User: A phenylalanine beside a histidine on one helix marks this site on a STAS/SEC14 domain-containing protein from Flavobacteriales, and my binder is a nanobody.

Target sequence: MPKSETSILKISKHQETTDLGLLYFFDNYVIAEFNEGVKVNFISFEPCHRLIKKAFGEQDFGFISNRVNSYSIDITEAYLFNKAFPNAKTYATVTYNLSSKKVTEIENHFFKFNKQDFNSLAEAITWVRQTLEK

Starting nanobody: QVQLQESGGGVVGPGGSLRLACAFSGRTSSIKAIAWFRQTPGEERDFVAAIVWRNGVTSYGDFVEGRFTITRDNAKNTVNLQMNFLKPEDTADYYCAALAIGPNGGRVLYWGQGTQVTVSS

Backbone model:
Amino acid sequence: MPKSETSILKISKHQETTDLGLLYFFDNYVIAEFNEGVKVNFISFEPCHRLIKKAFGEQDFGFISNRVNSYSIDITEAYLFNKAFPNAKTYATVTYNLSSKKVTEIENHFFKFNKQDFNSLAEAITWVRQTLEK
Amino acid sequence: QVQLQESGGGVVGPGGSLRLACAFSGRTSSIKAIAWFRQTPGEERDFVAAIVWRNGVTSYGDFVEGRFTITRDNAKNTVNLQMNFLKPEDTADYYCAALAIGPNGGRVLYWGQGTQVTVSS
């Protein structure tokens, strides 16, 4: 992640620590930075799900996966995630190398969110904010 | 950690069929999905199809338009791509890739060497 973008996370409304990593909450979107080597599945994501529900309730929100670290996602459970977040209007992924981009491309074919991949956190935030304003 | 070998490429006329195979070995318990990509010279690799290893759920690139079928054979540690109604624009090097959990617990992508498919007009 470019150094110029690290200040974006400092202006978050608040941040929460979970076993998966950090969640940075903004008015209507959340940025997730998960730890190196964690395993993301429906069970391990439950604390994040609860925090997101507390922050946004039934209001439309955006999710940004800022993939500065390498971790695993259980794609066999994609259908559970697809049903659990009806008010997630955007799913942005930010990747910083070609290998991560191709991994994300494979995974995203199994998730049904309104999704887009970026190589800049700032561009992802712009897209999320614009999409949510519609 | 995971080795992949493609086979089944070759030359075929328009409207023809080919069946590609991807055999994988090594740390195969770490594999979560197998995907096919294709590449023409000077371009990035394009997604063709993927199959989730454990439950067999599949996904296809838009250009496939129902012409290709990805299947798995758990007993043989292979994934096949049945390619029907081939068009000249399907001419490419076809690569299989394994999405796996690496030694550090993170995601890693292993690639095969590729197999050429040529659809001659």

How does the nanobody sit?

Model: Its framework and CDR2 lie against the target helix running from Lys102 to Phe110, while its CDRs also reach the target loop from Ser70 to Thr76. Numbering is sequential along each chain, not an antibody scheme. All structures and binding outcomes here are computed predictions, not measurements.

User: Does the variant with Ala33 to Pro, in CDR1, lose affinity for the target?

Model: Yes, a large loss is predicted. The binder's Ala33 only grazes target Ile75, and with proline the complex has no reliable modelled arrangement. That faint contact explains little. Proline restricts the backbone and lacks an amide hydrogen, so it may distort the end of CDR1.

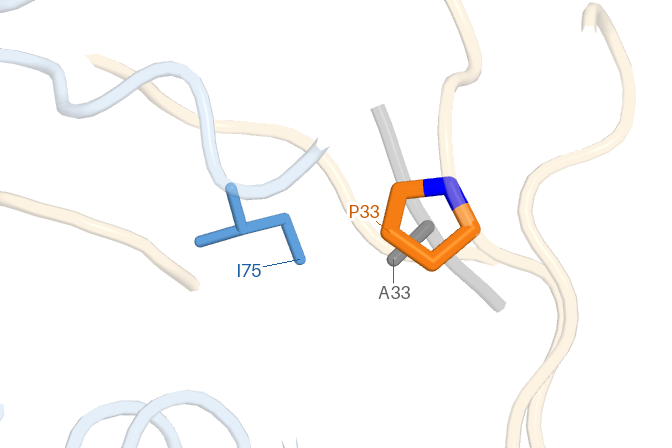
Ala33 to Pro near target Ile75, with the old side chain gray, the new one orange and target residues blue. Dashes in these pictures mark polar contacts in a single prediction; the discussion ignores those that don't recur across predictions.

User: Would Ser59 to Leu, in CDR2, be a gain or a loss for binding?

Model: A large predicted loss. The binder's Ser59 hydrogen bonds to the backbone of target His109 and rests against His109 and Phe110. The leucine variant cannot be placed with confidence. Leucine's side chain is bulkier and cannot hydrogen bond, and either difference could matter.

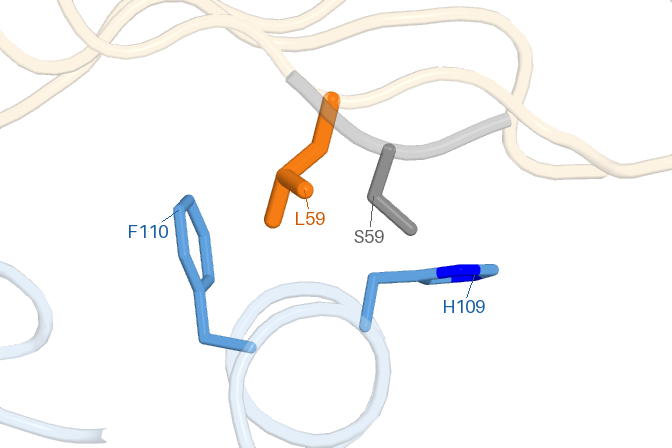
Ser59 to Leu beside target His109 and Phe110.

User: Is the variant with Leu99 to Arg, in CDR3, worse at binding than the parent sequence?

Model: Yes, it is predicted to be far worse. The binder's Leu99 makes a hydrophobic contact with target Val103, whereas arginine leaves the binding geometry uncertain. Burying a long, charged side chain against this nonpolar patch is probably costly.

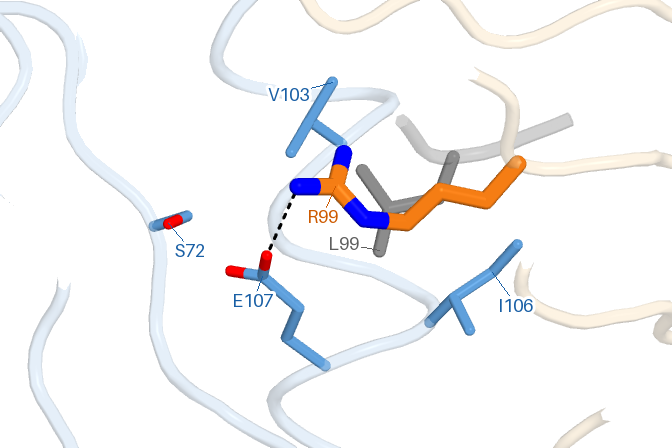
Leu99 to Arg with target Ser72, Val103, Ile106 and Glu107.

User: I'm worried Gly106 to Phe, in CDR3, might wreck binding. Should I be?

Model: Yes, binding is predicted to worsen sharply. The binder's Gly106 just brushes target Ser70, and no dependable complex emerges with phenylalanine. The ring may have no room, or the loop may need a backbone shape that glycine adopts easily.

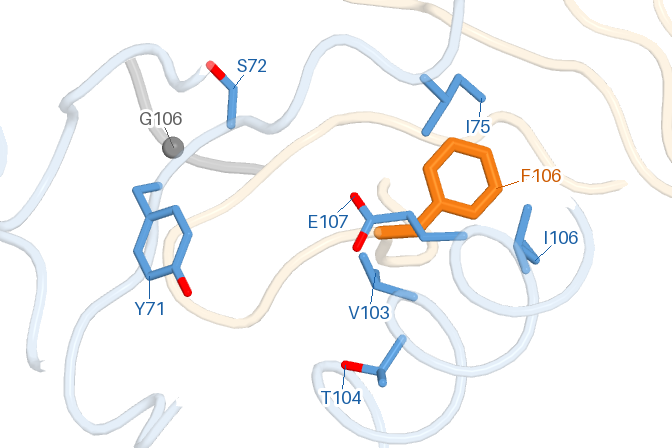
Gly106 to Phe, laid onto the parent's pose, with target residues including Tyr71, Ser72, Val103 and Glu107.

User: Is the variant with Asn55 to Gln, in CDR2, worth synthesizing for tighter binding?

Model: Probably not, as predicted binding looks unchanged. Both amides lean on target Thr76. The binder's neighboring Arg54 loses its hydrogen bond and packing with that threonine, apparently at little cost. The parent sequence keeps Asn55.

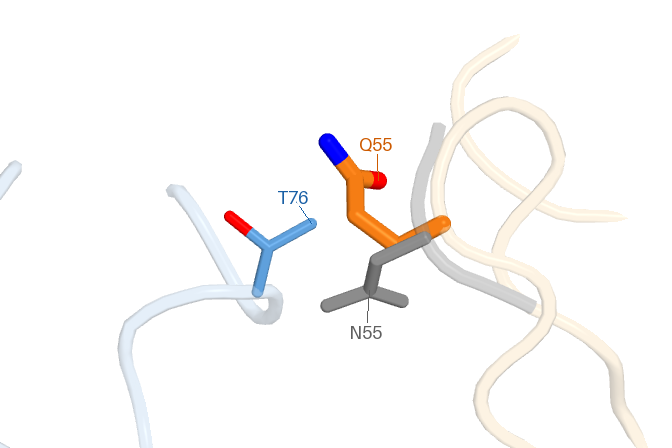
Asn55 to Gln beside target Thr76.

User: Does the variant with Ser59 to Asn lose affinity?

Model: No, predicted affinity is preserved, and serine stays. Asparagine reproduces the hydrogen bond to the target's His109 backbone and the contacts with His109 and Phe110. Since it is close to leucine in size, this suggests that hydrogen bonding is what leucine lacks here.

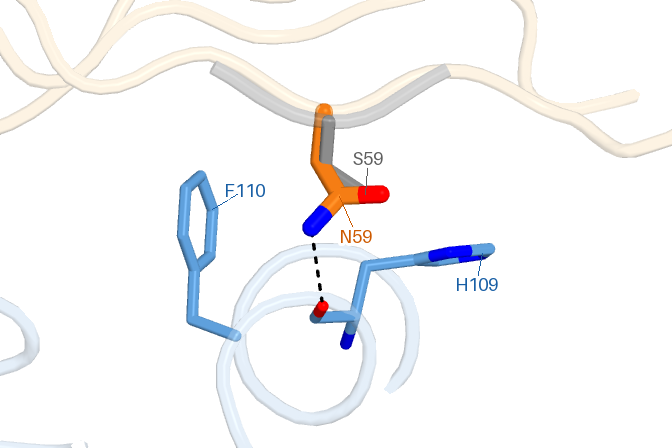
Ser59 to Asn beside target His109 and Phe110.

User: Would Asn55 to Leu be a gain or a loss?

Model: Neither one, by prediction, so the edit is left behind. Leucine touches target Thr76 as asparagine does, though the binder's Arg54 stops resting against that residue. Threonine has both a methyl and a hydroxyl, which may explain its tolerance of polar and nonpolar neighbors.

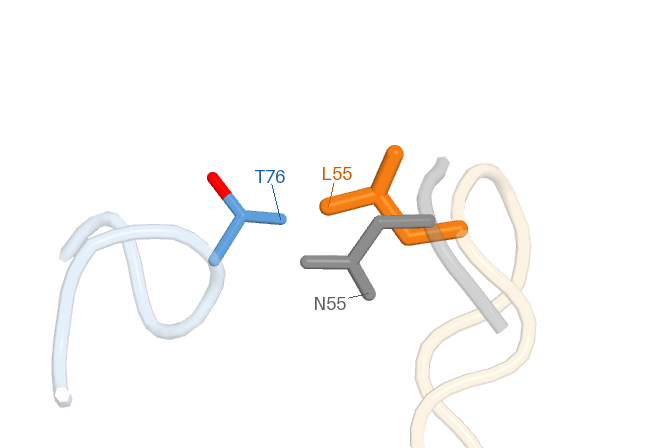
Asn55 to Leu beside target Thr76.

User: Is the variant with Ile101 to Leu, in CDR3, a worse binder than the parent sequence?

Model: No, it is predicted to be equivalent, and isoleucine stays. The binder's Ile101 only skims target Ser72, and leucine makes no lasting contact with the target. There seems to be little to lose at this edge.

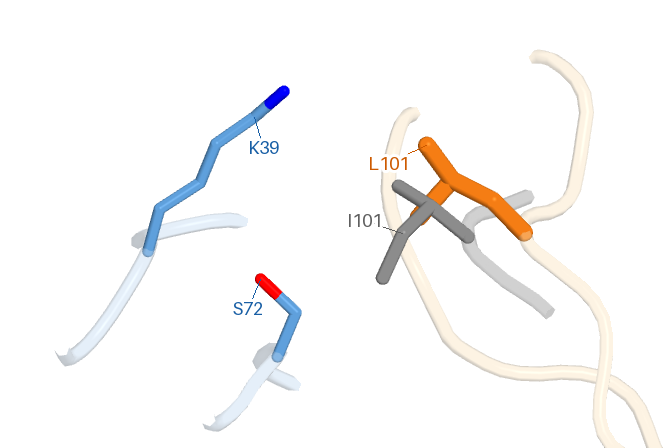
Ile101 to Leu near target Lys39 and Ser72.

User: Should I worry that Lys32 to Gln, in CDR1, might wreck binding?

Model: No, it is expected to enhance it. The binder's Lys32 hardly reaches target Ile75, while glutamine hydrogen bonds to the backbone of target Ile73. Elsewhere, the binder's Asn104 gains a hydrogen bond to target Glu36. The benefit could come from these bonds or from removing a charge near the nonpolar Ile75. Gln32 joins the parent sequence.

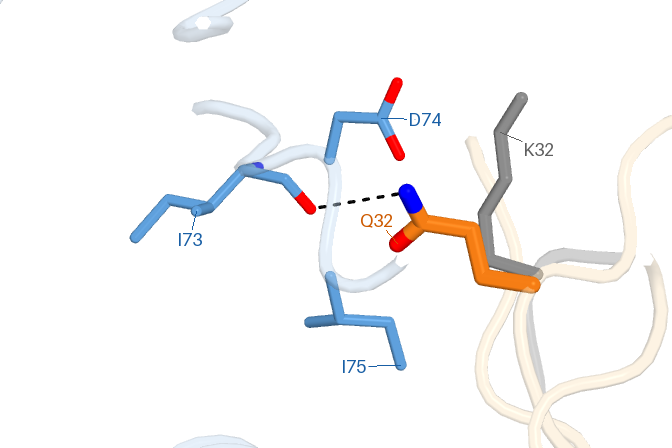
Lys32 to Gln with target Ile73, Asp74 and Ile75.

User: If I want tighter binding, is the variant with Ser59 to Tyr worth making?

Model: No, it is predicted to bind far worse than the new parent sequence. Serine's hydrogen bond to the target's His109 backbone gives way to a complex with no trustworthy arrangement. Tyrosine has a hydroxyl too, but at the end of a large ring that probably cannot fit against target His109 and Phe110. The position seems to need a compact polar group.

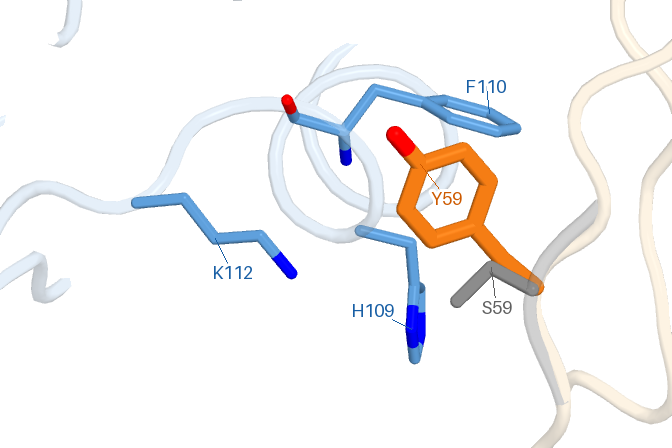
Ser59 to Tyr, laid onto the parent's pose, with target His109, Phe110 and Lys112.

User: Does the variant with Leu109 to Phe, in CDR3, lose affinity?

Model: Yes, some affinity is lost in the prediction. In the parent sequence, Leu109 lies against target Lys102, and phenylalanine extends that contact to Val103 and Ile106. The binder's Leu99 also reaches target Ile106, but its Ile101 leaves target Ser72. The contacts don't clearly explain the loss, though the ring may shift CDR3. Touching more of the target need not improve a design.

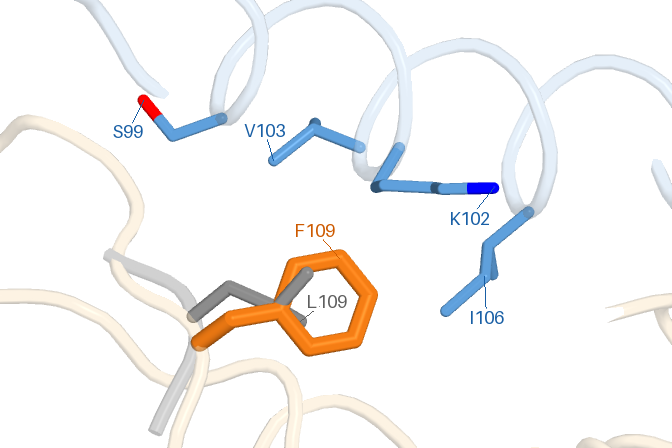
Leu109 to Phe with target Ser99, Lys102, Val103 and Ile106.

User: Would Val57 to Leu, in CDR2, be a gain or a loss?

Model: Neither is predicted, and valine stays. Both side chains sit against target Phe110, whose ring suits an aliphatic partner. The binder's Ile101 loses its contact with target Ser72 here too, so that loss alone is unlikely to explain the previous variant's outcome.

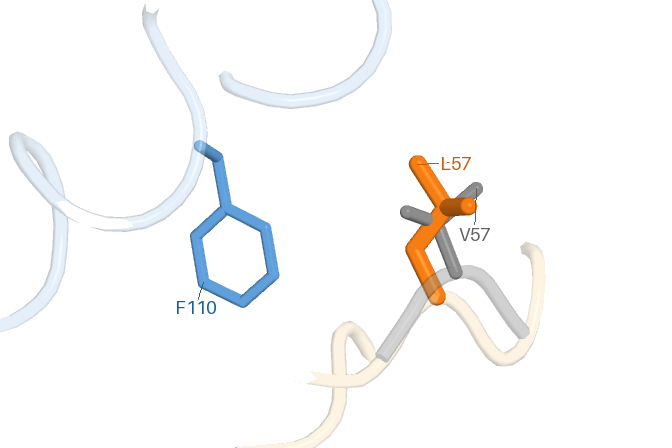
Val57 to Leu beside target Phe110.

User: Is the variant with Val52 to Tyr, in CDR2, worse at binding than the parent sequence?

Model: Yes, far worse in the prediction. The binder's Val52 nestles among target Ile75, Thr76 and Phe110, bridging the loop and the helix. With tyrosine, no convincing complex forms in the model. A space that suits valine is probably too tight for an aromatic ring.

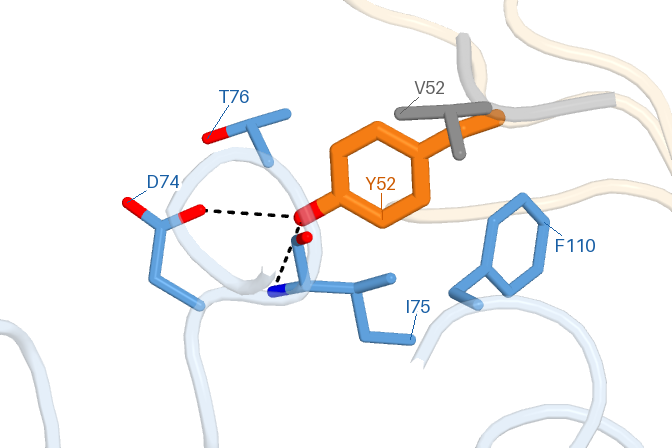
Val52 to Tyr with target Asp74, Ile75, Thr76 and Phe110.

User: Might Asn55 to Gly wreck binding?

Model: Binding is predicted to worsen, though not collapse. Glycine gives up the contact with target Thr76. The binder also loses its Ile101 contact with target Ser72 and its Asn104 hydrogen bond to target Glu36. Since asparagine, glutamine and leucine all serve, having a side chain seems to matter more than its polarity, whether for touching Thr76 or for steadying CDR2.

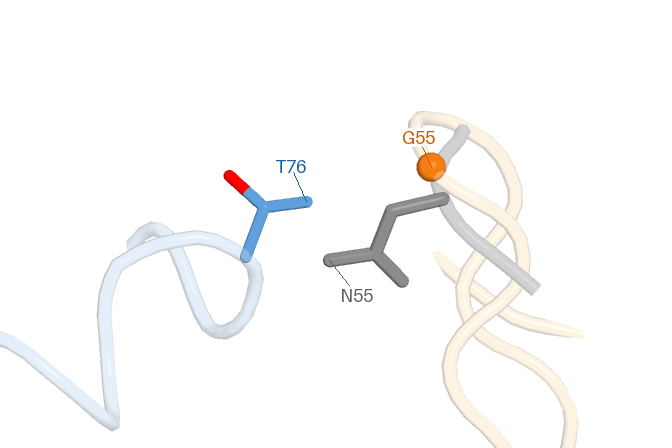
Asn55 to Gly beside target Thr76.

User: Is the variant with Gln32 to Val worth synthesizing for tighter binding?

Model: Probably not, since predicted binding is about the same, and glutamine stays. Valine trades the hydrogen bond to the target's Ile73 backbone for hydrophobic contact with Ile75. That bond therefore looks replaceable. Both residues are uncharged and shorter than the original lysine, which may be what this spot prefers.

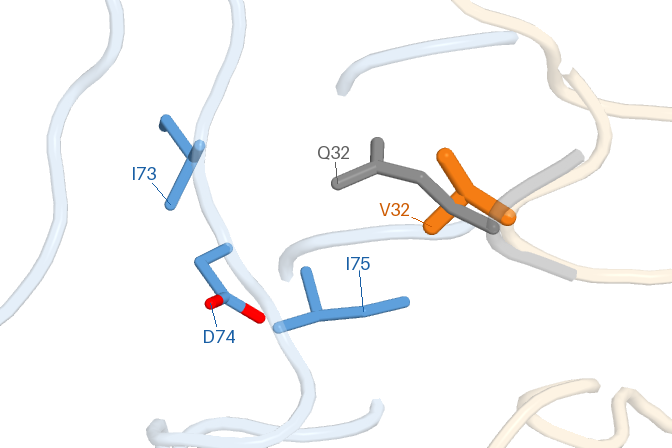
Gln32 to Val with target Ile73, Asp74 and Ile75.

User: Does the variant with Arg107 to Ser, in CDR3, lose affinity?

Model: No, it makes a large predicted gain. The binder's Arg107 forms a salt bridge with target Glu107, hydrogen bonds to Ser70 and Tyr71, and touches Ser72 and Val103, but it also lies near the target's positively charged Arg67. Serine gives up the salt bridge and avoids that repulsion. It keeps the Val103 contact and a hydrogen bond to the Tyr71 backbone, and adds a main-chain to main-chain bond with Tyr71. The binder's Leu99 also reaches target Ile106. Less bulk and charge probably let CDR3 settle more snugly, outweighing the lost salt bridge. Ser107 joins Gln32 in the parent sequence.

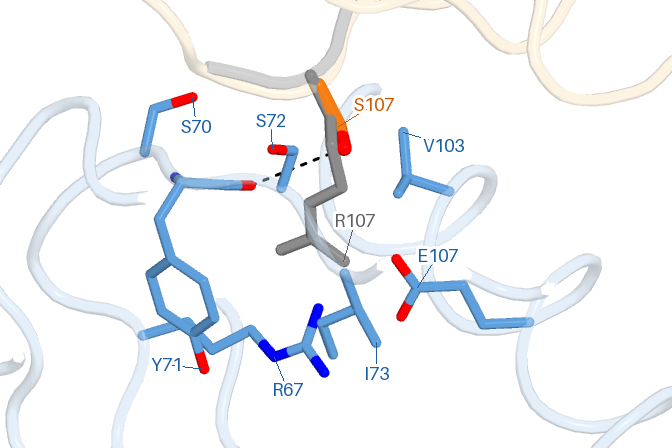
Arg107 to Ser with target residues including Arg67, Tyr71, Val103 and Glu107.

User: Would Ala33 to Lys be a gain or a loss?

Model: A loss, and a large one, by prediction. Alanine makes only glancing contact with target Ile75, yet lysine leaves the nanobody without a well-defined placement. A long, charged side chain may not fit beside this hydrophobic surface. Taken with proline, it suggests that the position needs a small residue with an ordinary backbone.

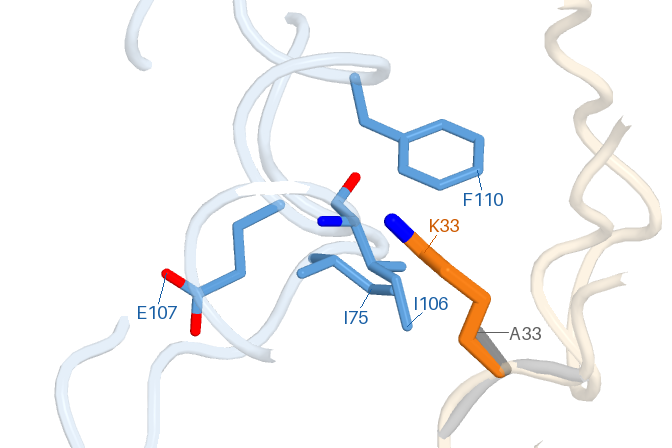
Ala33 to Lys, laid onto the parent's pose, with target Ile75, Ile106, Glu107 and Phe110.

User: Is the variant with Ile101 to Thr a worse binder than the parent sequence?

Model: No, the two are predicted to be equivalent, so isoleucine stays. Here the binder's Ile101 rests on target Ser72, while threonine only brushes Ser72 and Lys39. As with leucine, weakening this contact seems to cost little.

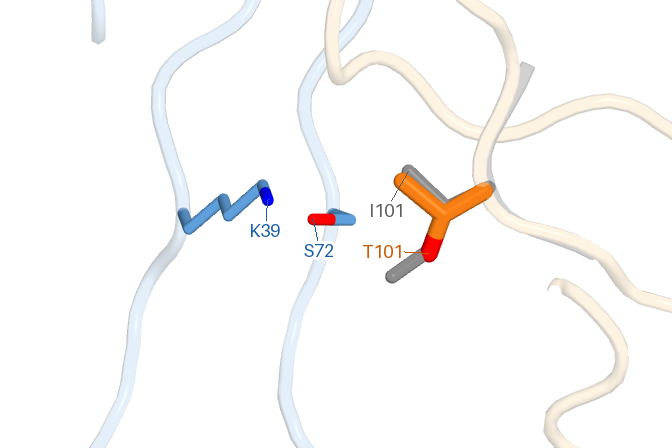
Ile101 to Thr near target Lys39 and Ser72.

User: Which design comes out best overall?

Model: The one carrying Lys32 to Gln and Arg107 to Ser. It is predicted to bind far better than the starting nanobody, and its interface is modelled with confidence.

Final nanobody: QVQLQESGGGVVGPGGSLRLACAFSGRTSSIQAIAWFRQTPGEERDFVAAIVWRNGVTSYGDFVEGRFTITRDNAKNTVNLQMNFLKPEDTADYYCAALAIGPNGGSVLYWGQGTQVTVSS

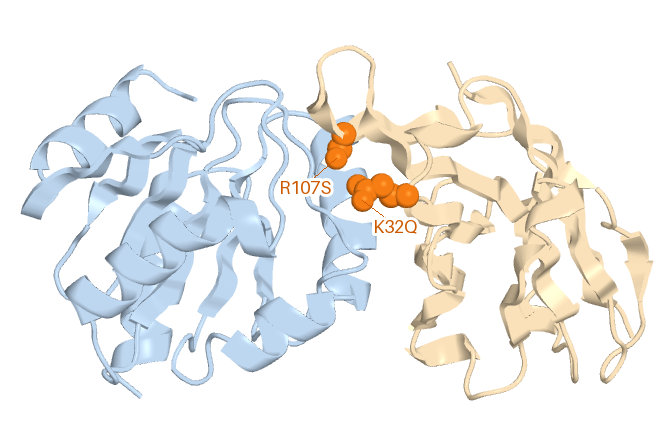
The whole final complex, with the target pale blue, the binder pale orange and the side chains changed from the start as orange spheres.

User: What does this target want from a binder?

Model: The predictions favor close hydrophobic cover on the helix. Binder Ala50, Val52 and Val57 surround target Phe110, while binder Leu99 and Leu109 cover Val103, Ile106 and Lys102 between them. Binder Ala35, Phe37, Phe47 and Trp111 also lie on the helix, though no variant tests them.

They also favor compact polar groups that reach the target's backbone: serine or asparagine at binder position 59 for His109, and serine at 107 for Tyr71. Binder position 32 does well with uncharged glutamine or valine beside target Ile75. Binder Arg54 forms a salt bridge with target Asp74, also untested. Position 55 of the binder accepts varied side chains, 57 accepts valine or leucine, and 101 is tolerant.

In the binder, the predictions argue against positive charge at 32, 33, 99 and 107, aromatic rings at 52, 59, 106 and 109, leucine at 59, proline at 33 and glycine at 55. They favor keeping Ala33 and Gly106, small residues that seem to matter despite making little contact.